# Recognition of CpaE by a helical minibinder

The target was the pilus assembly protein CpaE from Agreia, represented by a sequence that may cover only one domain. Its binding site spanned strands, loops and helical segments, and combined aromatic and aliphatic side chains with several acidic ones.

Target sequence: MITVELARSLRDAGLVWKPASGDRFSIDTPAFDPEALDAEVFTVSDMTIEAQHYPTGTILGFNGTTEWALDSVELNEALWLPREDQLREMLRGAFRSLVRLETSEDAAPEYRVDIVFRGAPSSHTAADPAEAYGRAVLTLVSASSAAL

The starting binder had 64 residues in three helices, the first of which lay across the site.

Starting sequence: SNLVRQRAKYLSLYVFQRAPGNEEKRETGQRMVQRFRKEIDGMSEEEAERELDRLIARIKELLQ

Predicted complex (target, then binder):
């Protein structure tokens, strides 16, 4: 799973989240204490946490099983944590390779994602393939935002 | 106490996430949070923060 720091960078660079079942997110507001709730990652699901789309915005609704109050999280309170497969798909035709780099037996594995975007090759390395993909996506999203 | 109310909302979300196959624990945890949310109007901000911290600990023990 990508780091929260990378997920924030992706959001700040302009990555748009359209919530769907199976998507993962964290709460990213000053009111949320990650130490108190074990830095919990939440999953959008038809049974528990459901995206609800309104003209005024999208909310993540829950608490629908009893006469308890219905609750929701505003989309701007949530930070999307894209999965590895979602990040790979965002690269589209820019993707060239994912390589597991040779490391010593006692060292953590390293992964490199290679892309070519607008004719410019780049490589992005991390211990987690999702993080490597996410760094590559950040390059694409950042370049698109800068053109505006 | 708007901050404490928002934190209680996130605790309710935590209960939903951590008890997906256990309706009894989920319902118990939700009752505990909703009871706190009703009681908060009668608390000072410091009282509400302390009671929220205690509630979080009880929820975590319940959901083990």
């Amino acid at each position: 799973m990508i780091t929260v720091e990378l997920a924030r960078s992706l959001r700040d660079a302009g990555l748009v989240w359209k919530p769907a079942s199976g998507d993962r997110f964290s709460i990213d507001t000053p009111a949320f204490d990650p130490e108190a709730l074990d830095a919990e990652v939440f999953t959008v699901s038809d049974m528990t946490i459901e995206a609800q789309h309104y003209p005024t915005g999208t909310i993540l609704g829950f608490n629908g099983t009893t006469e308890w109050a219905l609750d929701s999280v505003e989309l701007n309170e949530a930070l999307w944590l894209p999965r590895e497969d979602q990040l790979r798909e965002m690269l589209r035709g820019a993707f060239r390779s994912l390589v597991r780099l040779e490391t010593s037996e006692d060292a953590a594995p390293e992964y490199r994602v290679d892309i070519v975007f607008r004719g410019a090759p780049s490589s992005h390395t991390a211990a987690d393939p999702a993080e490597a993909y996410g760094r590559a996506v950040l390059t694409l999203v950042s370049a698109s935002s800068a053109a505006l | 106490s708007n901050l404490v109310r928002q934190r209680a909302k996130y605790l309710s979300l935590y209960v939903f996430q951590r008890a997906p196959g256990n309706e009894e624990k989920r319902e118990t945890g939700q009752r505990m949070v909703q009871r706190f949310r009703k009681e908060i109007d009668g608390m000072s901000e410091e009282e509400a923060e302390r009671e929220l911290d205690r509630l979080i600990a009880r929820i975590k023990e319940l959901l083990q």

All structures and outcomes described here were computed from predicted models of the interface, and none was measured. Each mutant was made from, and compared with, the best design so far, called the template.

## 1. K9L

When introduced into the starting binder, K9L impaired predicted binding. Lys9, in the binder's first helix, had formed a salt bridge with target Glu77 and a hydrogen bond to the backbone of target Ser72. Leucine can make neither, which probably explained the loss, although the mutant could not be placed reliably on the target.

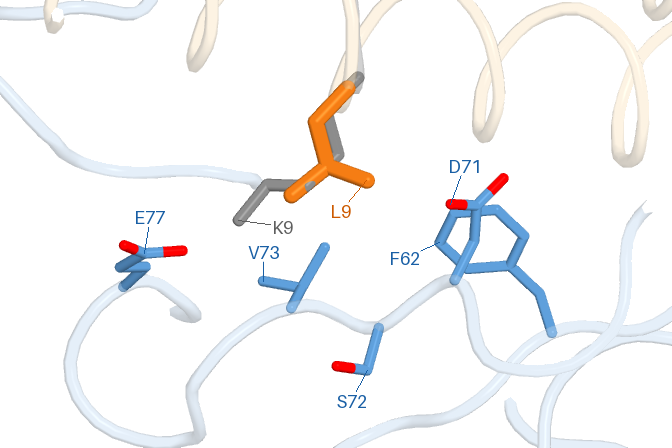
K9L near target Phe62, Ser72 and Glu77, with the old side chain gray, the new one orange and target residues blue. The close-ups each come from a single predicted structure, whose polar contacts are dashed; some don't hold up in repeat predictions, and the text doesn't count them.

## 2. R37K

R37K appeared inconsequential for predicted binding. From the second helix, lysine formed a salt bridge with target Asp71 just as arginine had, suggesting that either cation could serve. The template was unchanged.

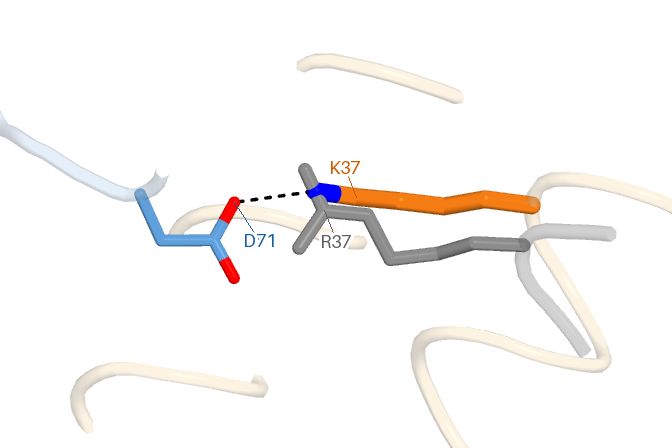
R37K beside target Asp71.

## 3. E27D

E27D made essentially no difference to modelled complex formation. Neither glutamate nor the shorter aspartate maintained contact with the target from this second-helix position, and the charge was conserved. The mutation was not retained.

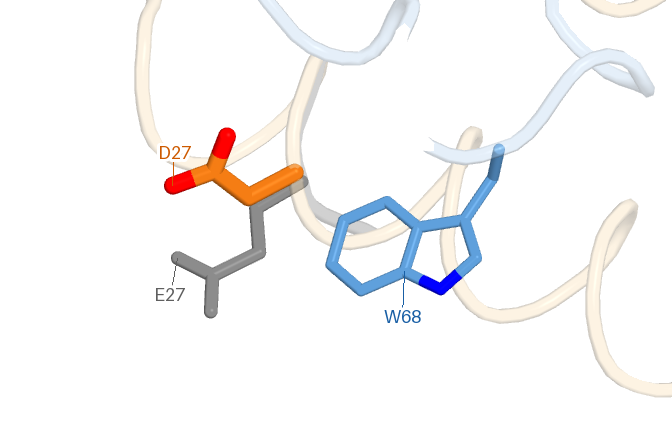
E27D shown with target Trp68.

## 4. R5L+F16H+I59V

Where R5L+F16H+I59V was made, predicted affinity climbed. In the first helix, binder Phe16 had rested against target Phe62 and Asn63. Histidine preserved both contacts and added a hydrogen bond to the Asn63 backbone, as a flat ring with polar nitrogens can. Binder positions 5 and 59 had no persistent target contact before or after. The new bond was a plausible contributor, but the mutations were not tested separately. All three entered the template.

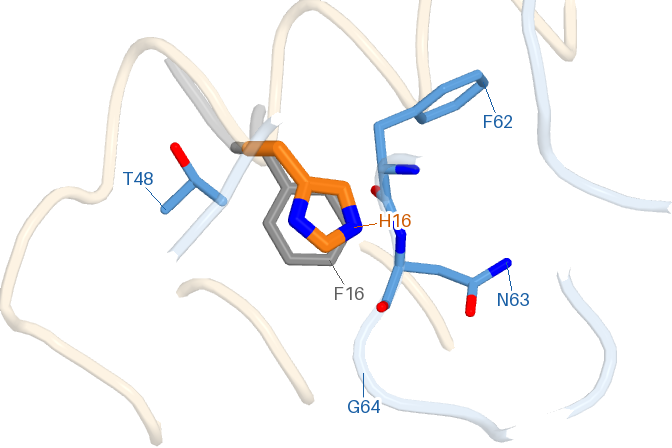
F16H among target Thr48, Phe62, Asn63 and Gly64.

## 5. P20A+Q30M+R37K

Introducing P20A+Q30M+R37K improved predicted binding. Binder Ala20, in a loop, grazed target Thr48, whereas Met30 gave up glutamine's marginal contact with target Asn63. Position 37 exchanged its salt bridge to target Asp71 for packing against target Leu70.

The first helix also adjusted. Binder Lys9 and Tyr10 gained contact with target Val73, and binder Ser12 bonded to the backbone of target Leu70. Lys9 lost its bond to target Ser72, and binder His16 its packing against target Asn63. R37K alone had been neutral in the starting binder, and no single mutation could be credited here. All three were carried forward.

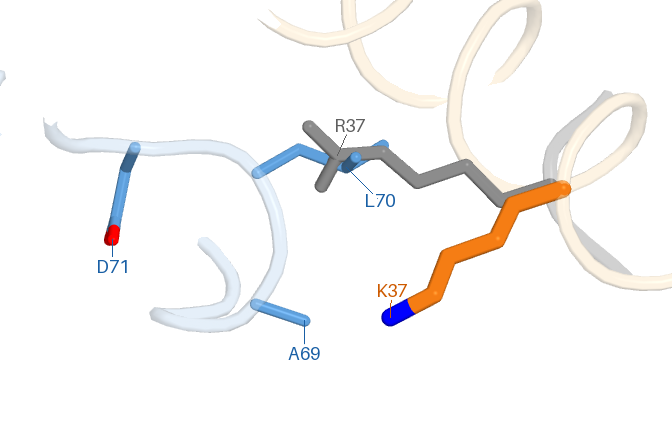
R37K near target Ala69, Leu70 and Asp71.

## 6. K9F

K9F appeared strongly detrimental to predicted binding. Binder Lys9 had lain against target Ser72 and Val73 while pairing with Glu77; with phenylalanine, no dependable bound arrangement emerged. Both an aliphatic and an aromatic replacement had now been rejected, suggesting that nonpolar surface could not substitute for the charge.

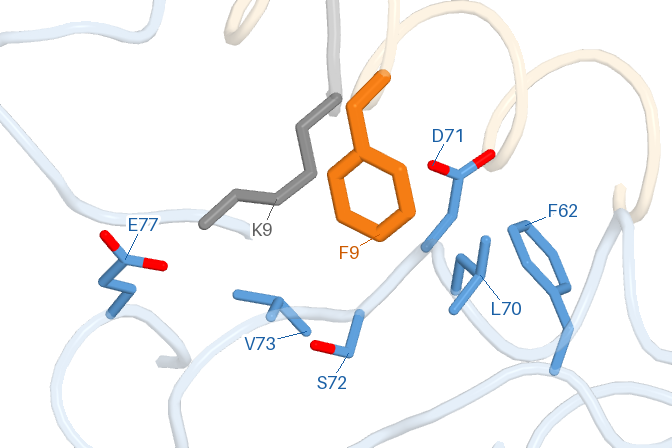
K9F near target Ser72, Val73 and Glu77.

## 7. S12A

For S12A, the computed consequence was a gain in binding. Binder Ser12, in the first helix, had touched target Phe62 and Leu70 and hydrogen-bonded to the latter's backbone. Alanine kept only the Phe62 contact, while binder His16 acquired a hydrogen bond to target Thr65. A hydroxyl must shed water to enter a nonpolar site, and serine's bond may not have repaid that cost. S12A joined the template.

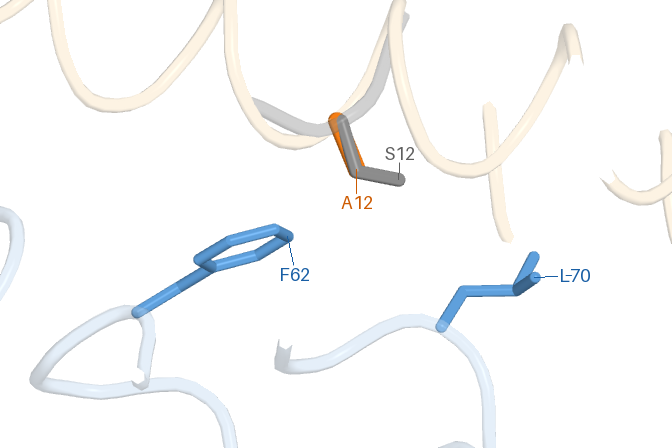
S12A beside target Phe62 and Leu70.

## 8. L5K+L13M+R26L

With L5K+L13M+R26L, predicted affinity fell sharply. Binder Leu13, midway along the first helix, had nestled among target Phe25, Ile27, Phe42, Ile49 and Phe62. Methionine retained Phe25 and Phe42 and reached Val73, but left the rest of this cluster. Binder positions 5 and 26 lost only glancing contacts.

Although binder Lys9 regained its bond to target Ser72, binder Arg7 and Ala12 lost packing, and His16 lost its bond to target Thr65. A poorer fit of unbranched methionine was a likely cause, though not an isolated one. The template was kept.

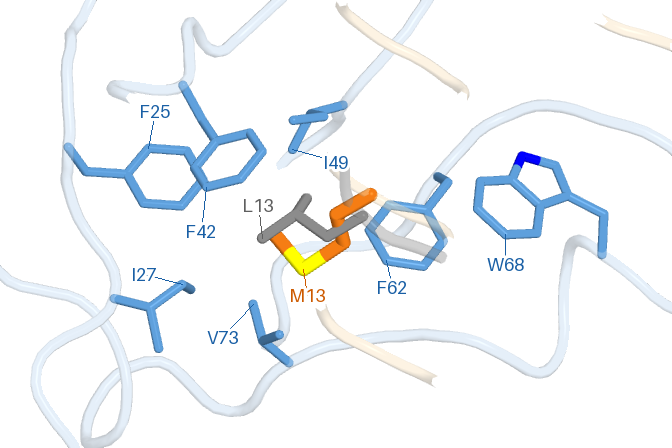
L13M among target Phe25, Ile27, Phe42, Ile49, Phe62 and Val73.

## 9. R18V+Q34L+K60T

Once introduced, R18V+Q34L+K60T severely impaired predicted binding. Binder Arg18 had formed salt bridges with target Asp38 and Glu40. Binder Lys60, in the third helix, had engaged the same aspartate and the backbone of target Ala36. Valine and threonine maintained none of these contacts, and binder Tyr14 and Gln17 also lost interactions with this acidic loop. New packing, including binder Leu34 against target Glu67, apparently could not offset the missing charges. The set was discarded.

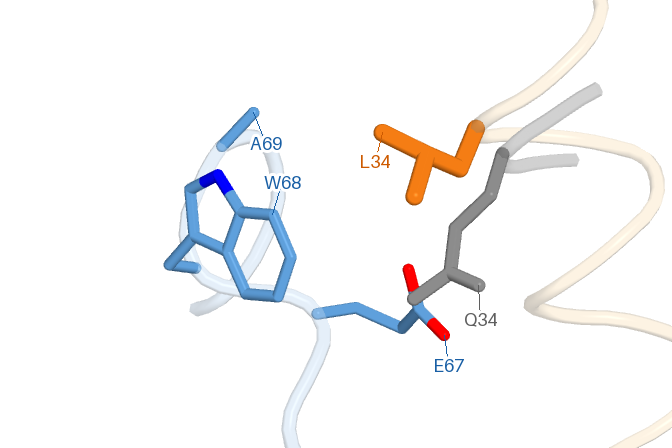
Q34L near target Glu67, Trp68 and Ala69.

## 10. Y10Q

Y10Q appeared highly detrimental in the models and was not adopted. The ring of binder Tyr10 had contacted target Ile27, Ala31, Phe32 and Val73, and the residue had hydrogen-bonded to target Thr29 and Glu77. The mutant had no well-defined position on the target. Glutamine offers hydrogen bonds, but presumably lacked the reach and broad surface of tyrosine.

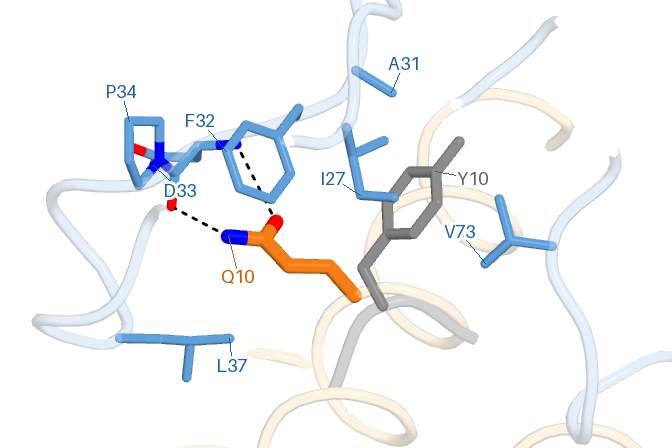
Y10Q among target Ile27, Ala31, Phe32 and Val73.

## 11. L3E+Y10D+L13M

The predicted consequence of L3E+Y10D+L13M was a large loss of binding, and the template stood. Binder Leu3 had touched target Ala31, while binder Tyr10 and Leu13 had covered the hydrophobic cluster. No trustworthy complex was obtained to show the new contacts. Removing the ring and bringing carboxylates toward an acidic target could both have hurt, and the share due to L13M remained unknown.

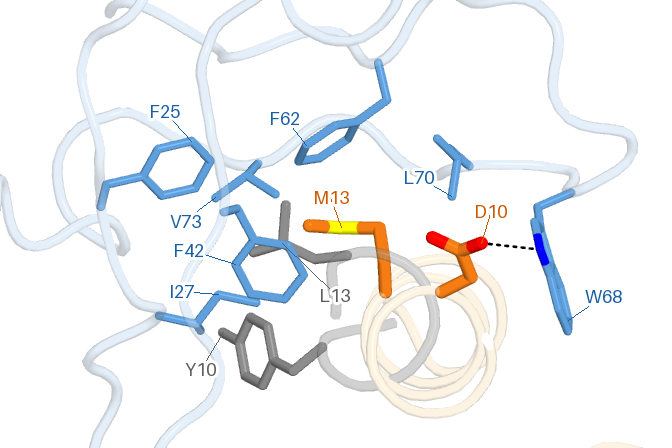
L13M and Y10D near target Phe25, Ile27, Phe42 and Phe62.

## 12. Q34D

Where Q34D was made, predicted affinity dropped, and the mutation was set aside. Neither Gln34 in this template nor its replacement held a stable target contact, so direct interactions did not explain the result. Elsewhere, binder His16 lost its bond to target Thr65, and binder Lys37 its packing against target Leu70. Repulsion from target Glu67 or Asp71 was one possible cause.

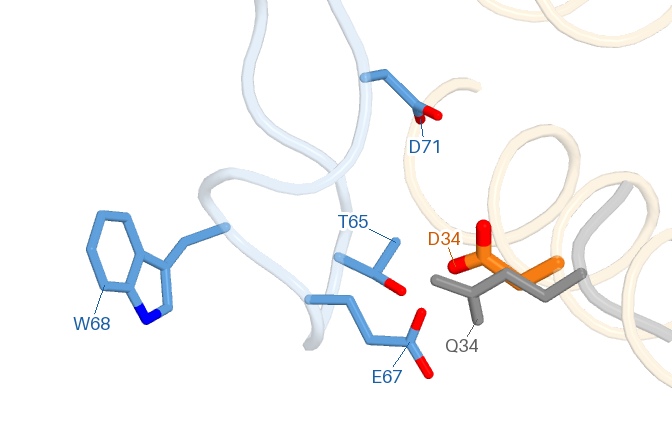
Q34D near target Thr65, Glu67, Trp68 and Asp71.

## 13. A12V

Placed in the template, A12V impaired predicted binding. Valine kept alanine's contact with target Phe62 and added Leu70. However, binder Leu3 and Arg7 parted from target Ala31, and binder Lys9 from target Val73. The branched side chain may have nudged the helix out of position, gaining a local contact at the expense of others. Alanine was retained.

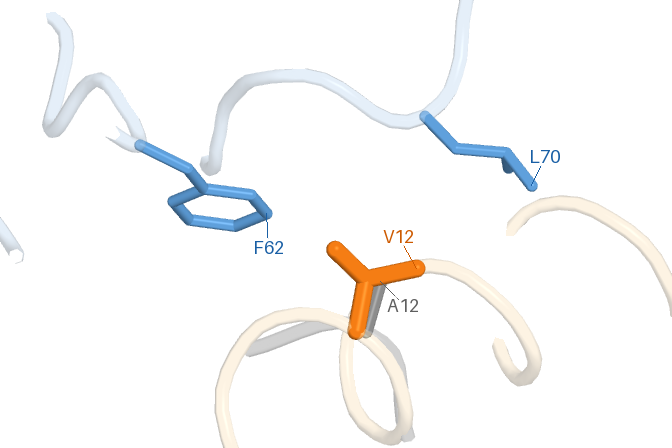
A12V beside target Phe62 and Leu70.

## 14. Y14L

Y14L appeared beneficial to predicted binding. Binder Tyr14 had touched target Leu37 and Glu40 and hydrogen-bonded to target Asp38, whereas leucine kept only the Glu40 contact. The contacts therefore did not account for the gain; leucine's greater preference for helices may have contributed. This mutant became the template.

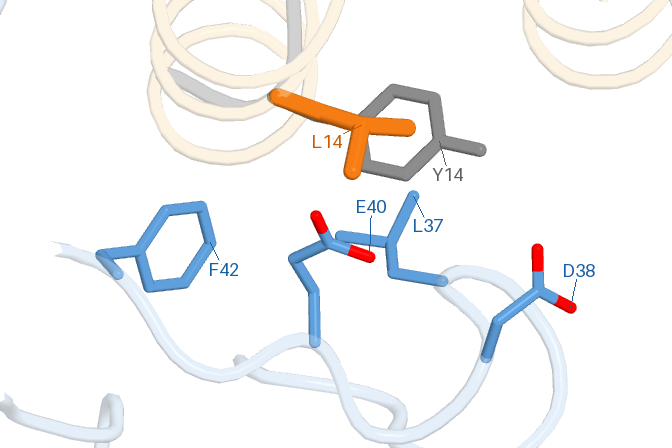
Y14L near target Leu37, Asp38, Glu40 and Phe42.

## 15. Q17N+V33I+R54E

Q17N+V33I+R54E brought a large loss in modelled complex formation. Binder Gln17 had packed against target Glu40 and Phe42 and bonded to the backbone of target Val41 and Thr43. The shorter asparagine retained Val41 and Phe42 and bonded to Glu40, but no longer reached Thr43.

Binder position 33 still touched target Leu70, and position 54 remained without a partner. Binder Leu11 and Ile56 gained packing around target Leu37, while binder Arg7 left target Ala31. Incomplete pairing with the strand was a reasonable but unproven explanation, and the set was dropped.

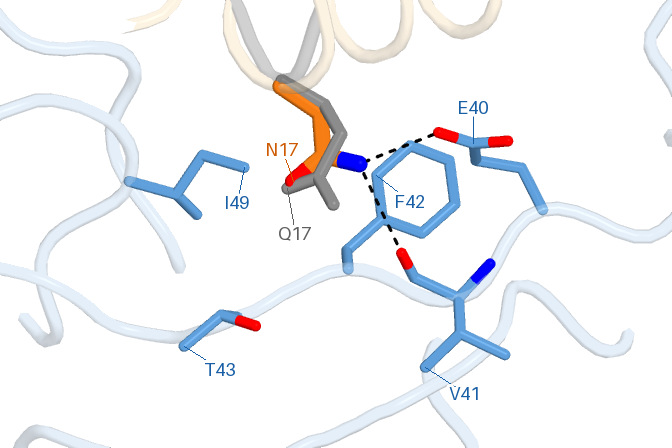
Q17N alongside target Glu40, Val41, Phe42 and Thr43.

## 16. L5V+L13E+R26E

With L5V+L13E+R26E, computed affinity fell steeply, leaving the template in place. Binder Leu5 had contacted target Ala69, binder Arg26 had brushed target Asn63 and Gly64, and binder Leu13 had occupied the hydrophobic cluster. The mutant's placement was uncertain. The cost of burying a carboxylate at position 13 seemed the likeliest cause, although the other mutations could have contributed.

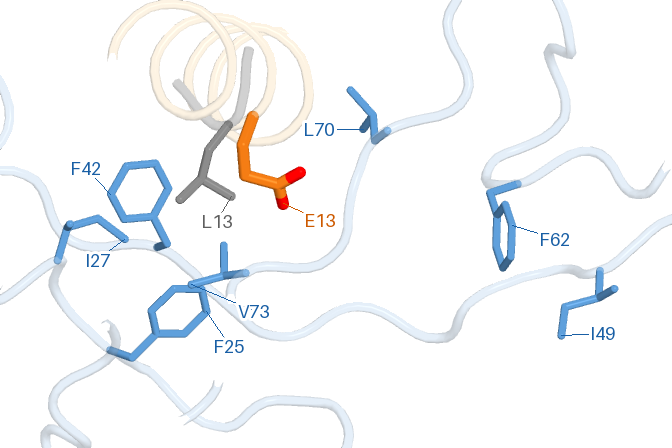
L13E among target Ile27, Phe42, Ile49 and Phe62.

## 17. Y10K+V33G+K60L

Introducing Y10K+V33G+K60L greatly impaired predicted binding and gave no reliable complex. The binder gave up the Tyr10 ring, the Val33 side chain that had met target Leu70, and the Lys60 charge that had paired with target Asp38. Glycine may also have destabilized the second helix. These effects could not be separated, and none of the mutations was kept.

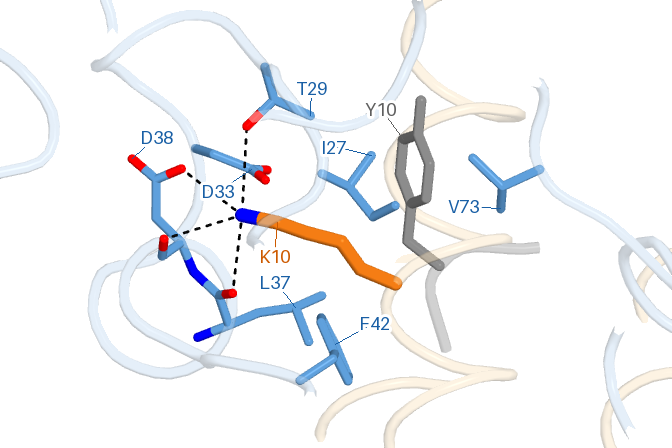
Y10K near target Ile27, Thr29, Asp33 and Val73.

## 18. K60R

K60R appeared strongly detrimental to predicted binding and was rejected. Arginine preserved lysine's salt bridge to target Asp38 and its bond to the Ala36 backbone, and added a bond to the backbone of target Glu35. Binder Ile56 also gained contact with target Ala36.

Across the interface, however, binder Lys9 lost its packing against target Phe62 and Leu70, and binder His16 its bond to target Thr65. Accommodating the larger cation may have shifted the whole binder, although the size of the loss was not evident from the contacts.

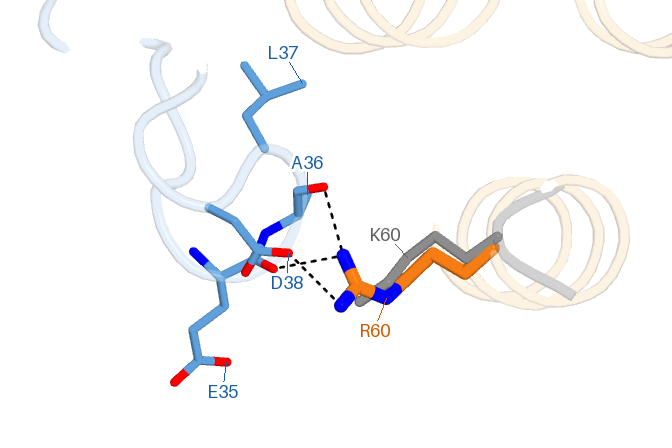
K60R near target Glu35, Ala36 and Asp38, with the old binder laid onto the new pose.

## The resulting design

The best design was mutant 14, which carried R5L+S12A+Y14L+F16H+P20A+Q30M+R37K+I59V relative to the start. Its predicted binding was far better than that of the starting binder, and its interface was modelled with confidence.

Final sequence: SNLVLQRAKYLALLVHQRAAGNEEKRETGMRMVQRFKKEIDGMSEEEAERELDRLIARVKELLQ

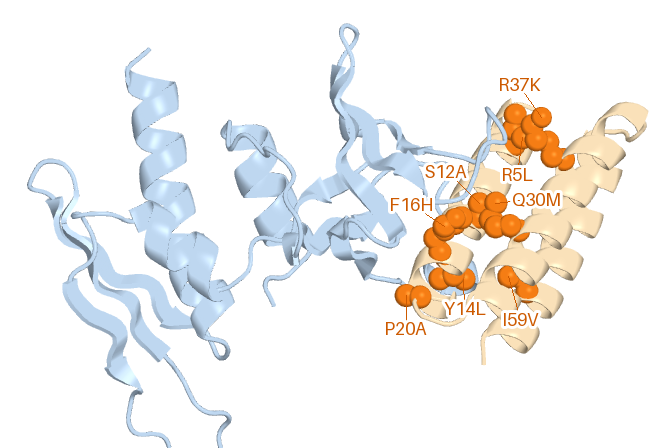
The whole final complex, with the target pale blue, the binder pale orange and side chains that differ from the start as orange spheres.

## What CpaE wanted from a binder

The predictions favored a first helix that presented Tyr10 and Leu13 to the target's hydrophobic cluster: an aromatic ring with a hydrogen-bonding tip, and a branched aliphatic side chain. Around them, binder Lys9 paired with target Glu77, binder Arg18 and Lys60 met the acidic loop, and binder His16 and Gln17 bonded to the target backbone. Single mutations supported the choices at positions 9, 10 and 60, whereas the evidence for 13, 16, 17 and 18 came only from combinations. Alanine was preferred to serine or valine at position 12, and leucine to tyrosine at 14.

The models disfavored hydrophobic replacements for binder Lys9, loss of the Tyr10 ring, aspartate at 34 and even arginine at 60. Combinations that put methionine or glutamate at 13, shortened Gln17 or removed the cations facing the acidic loop also fared poorly. Added local contacts did not ensure better predicted binding, particularly when contacts elsewhere along the first helix were lost.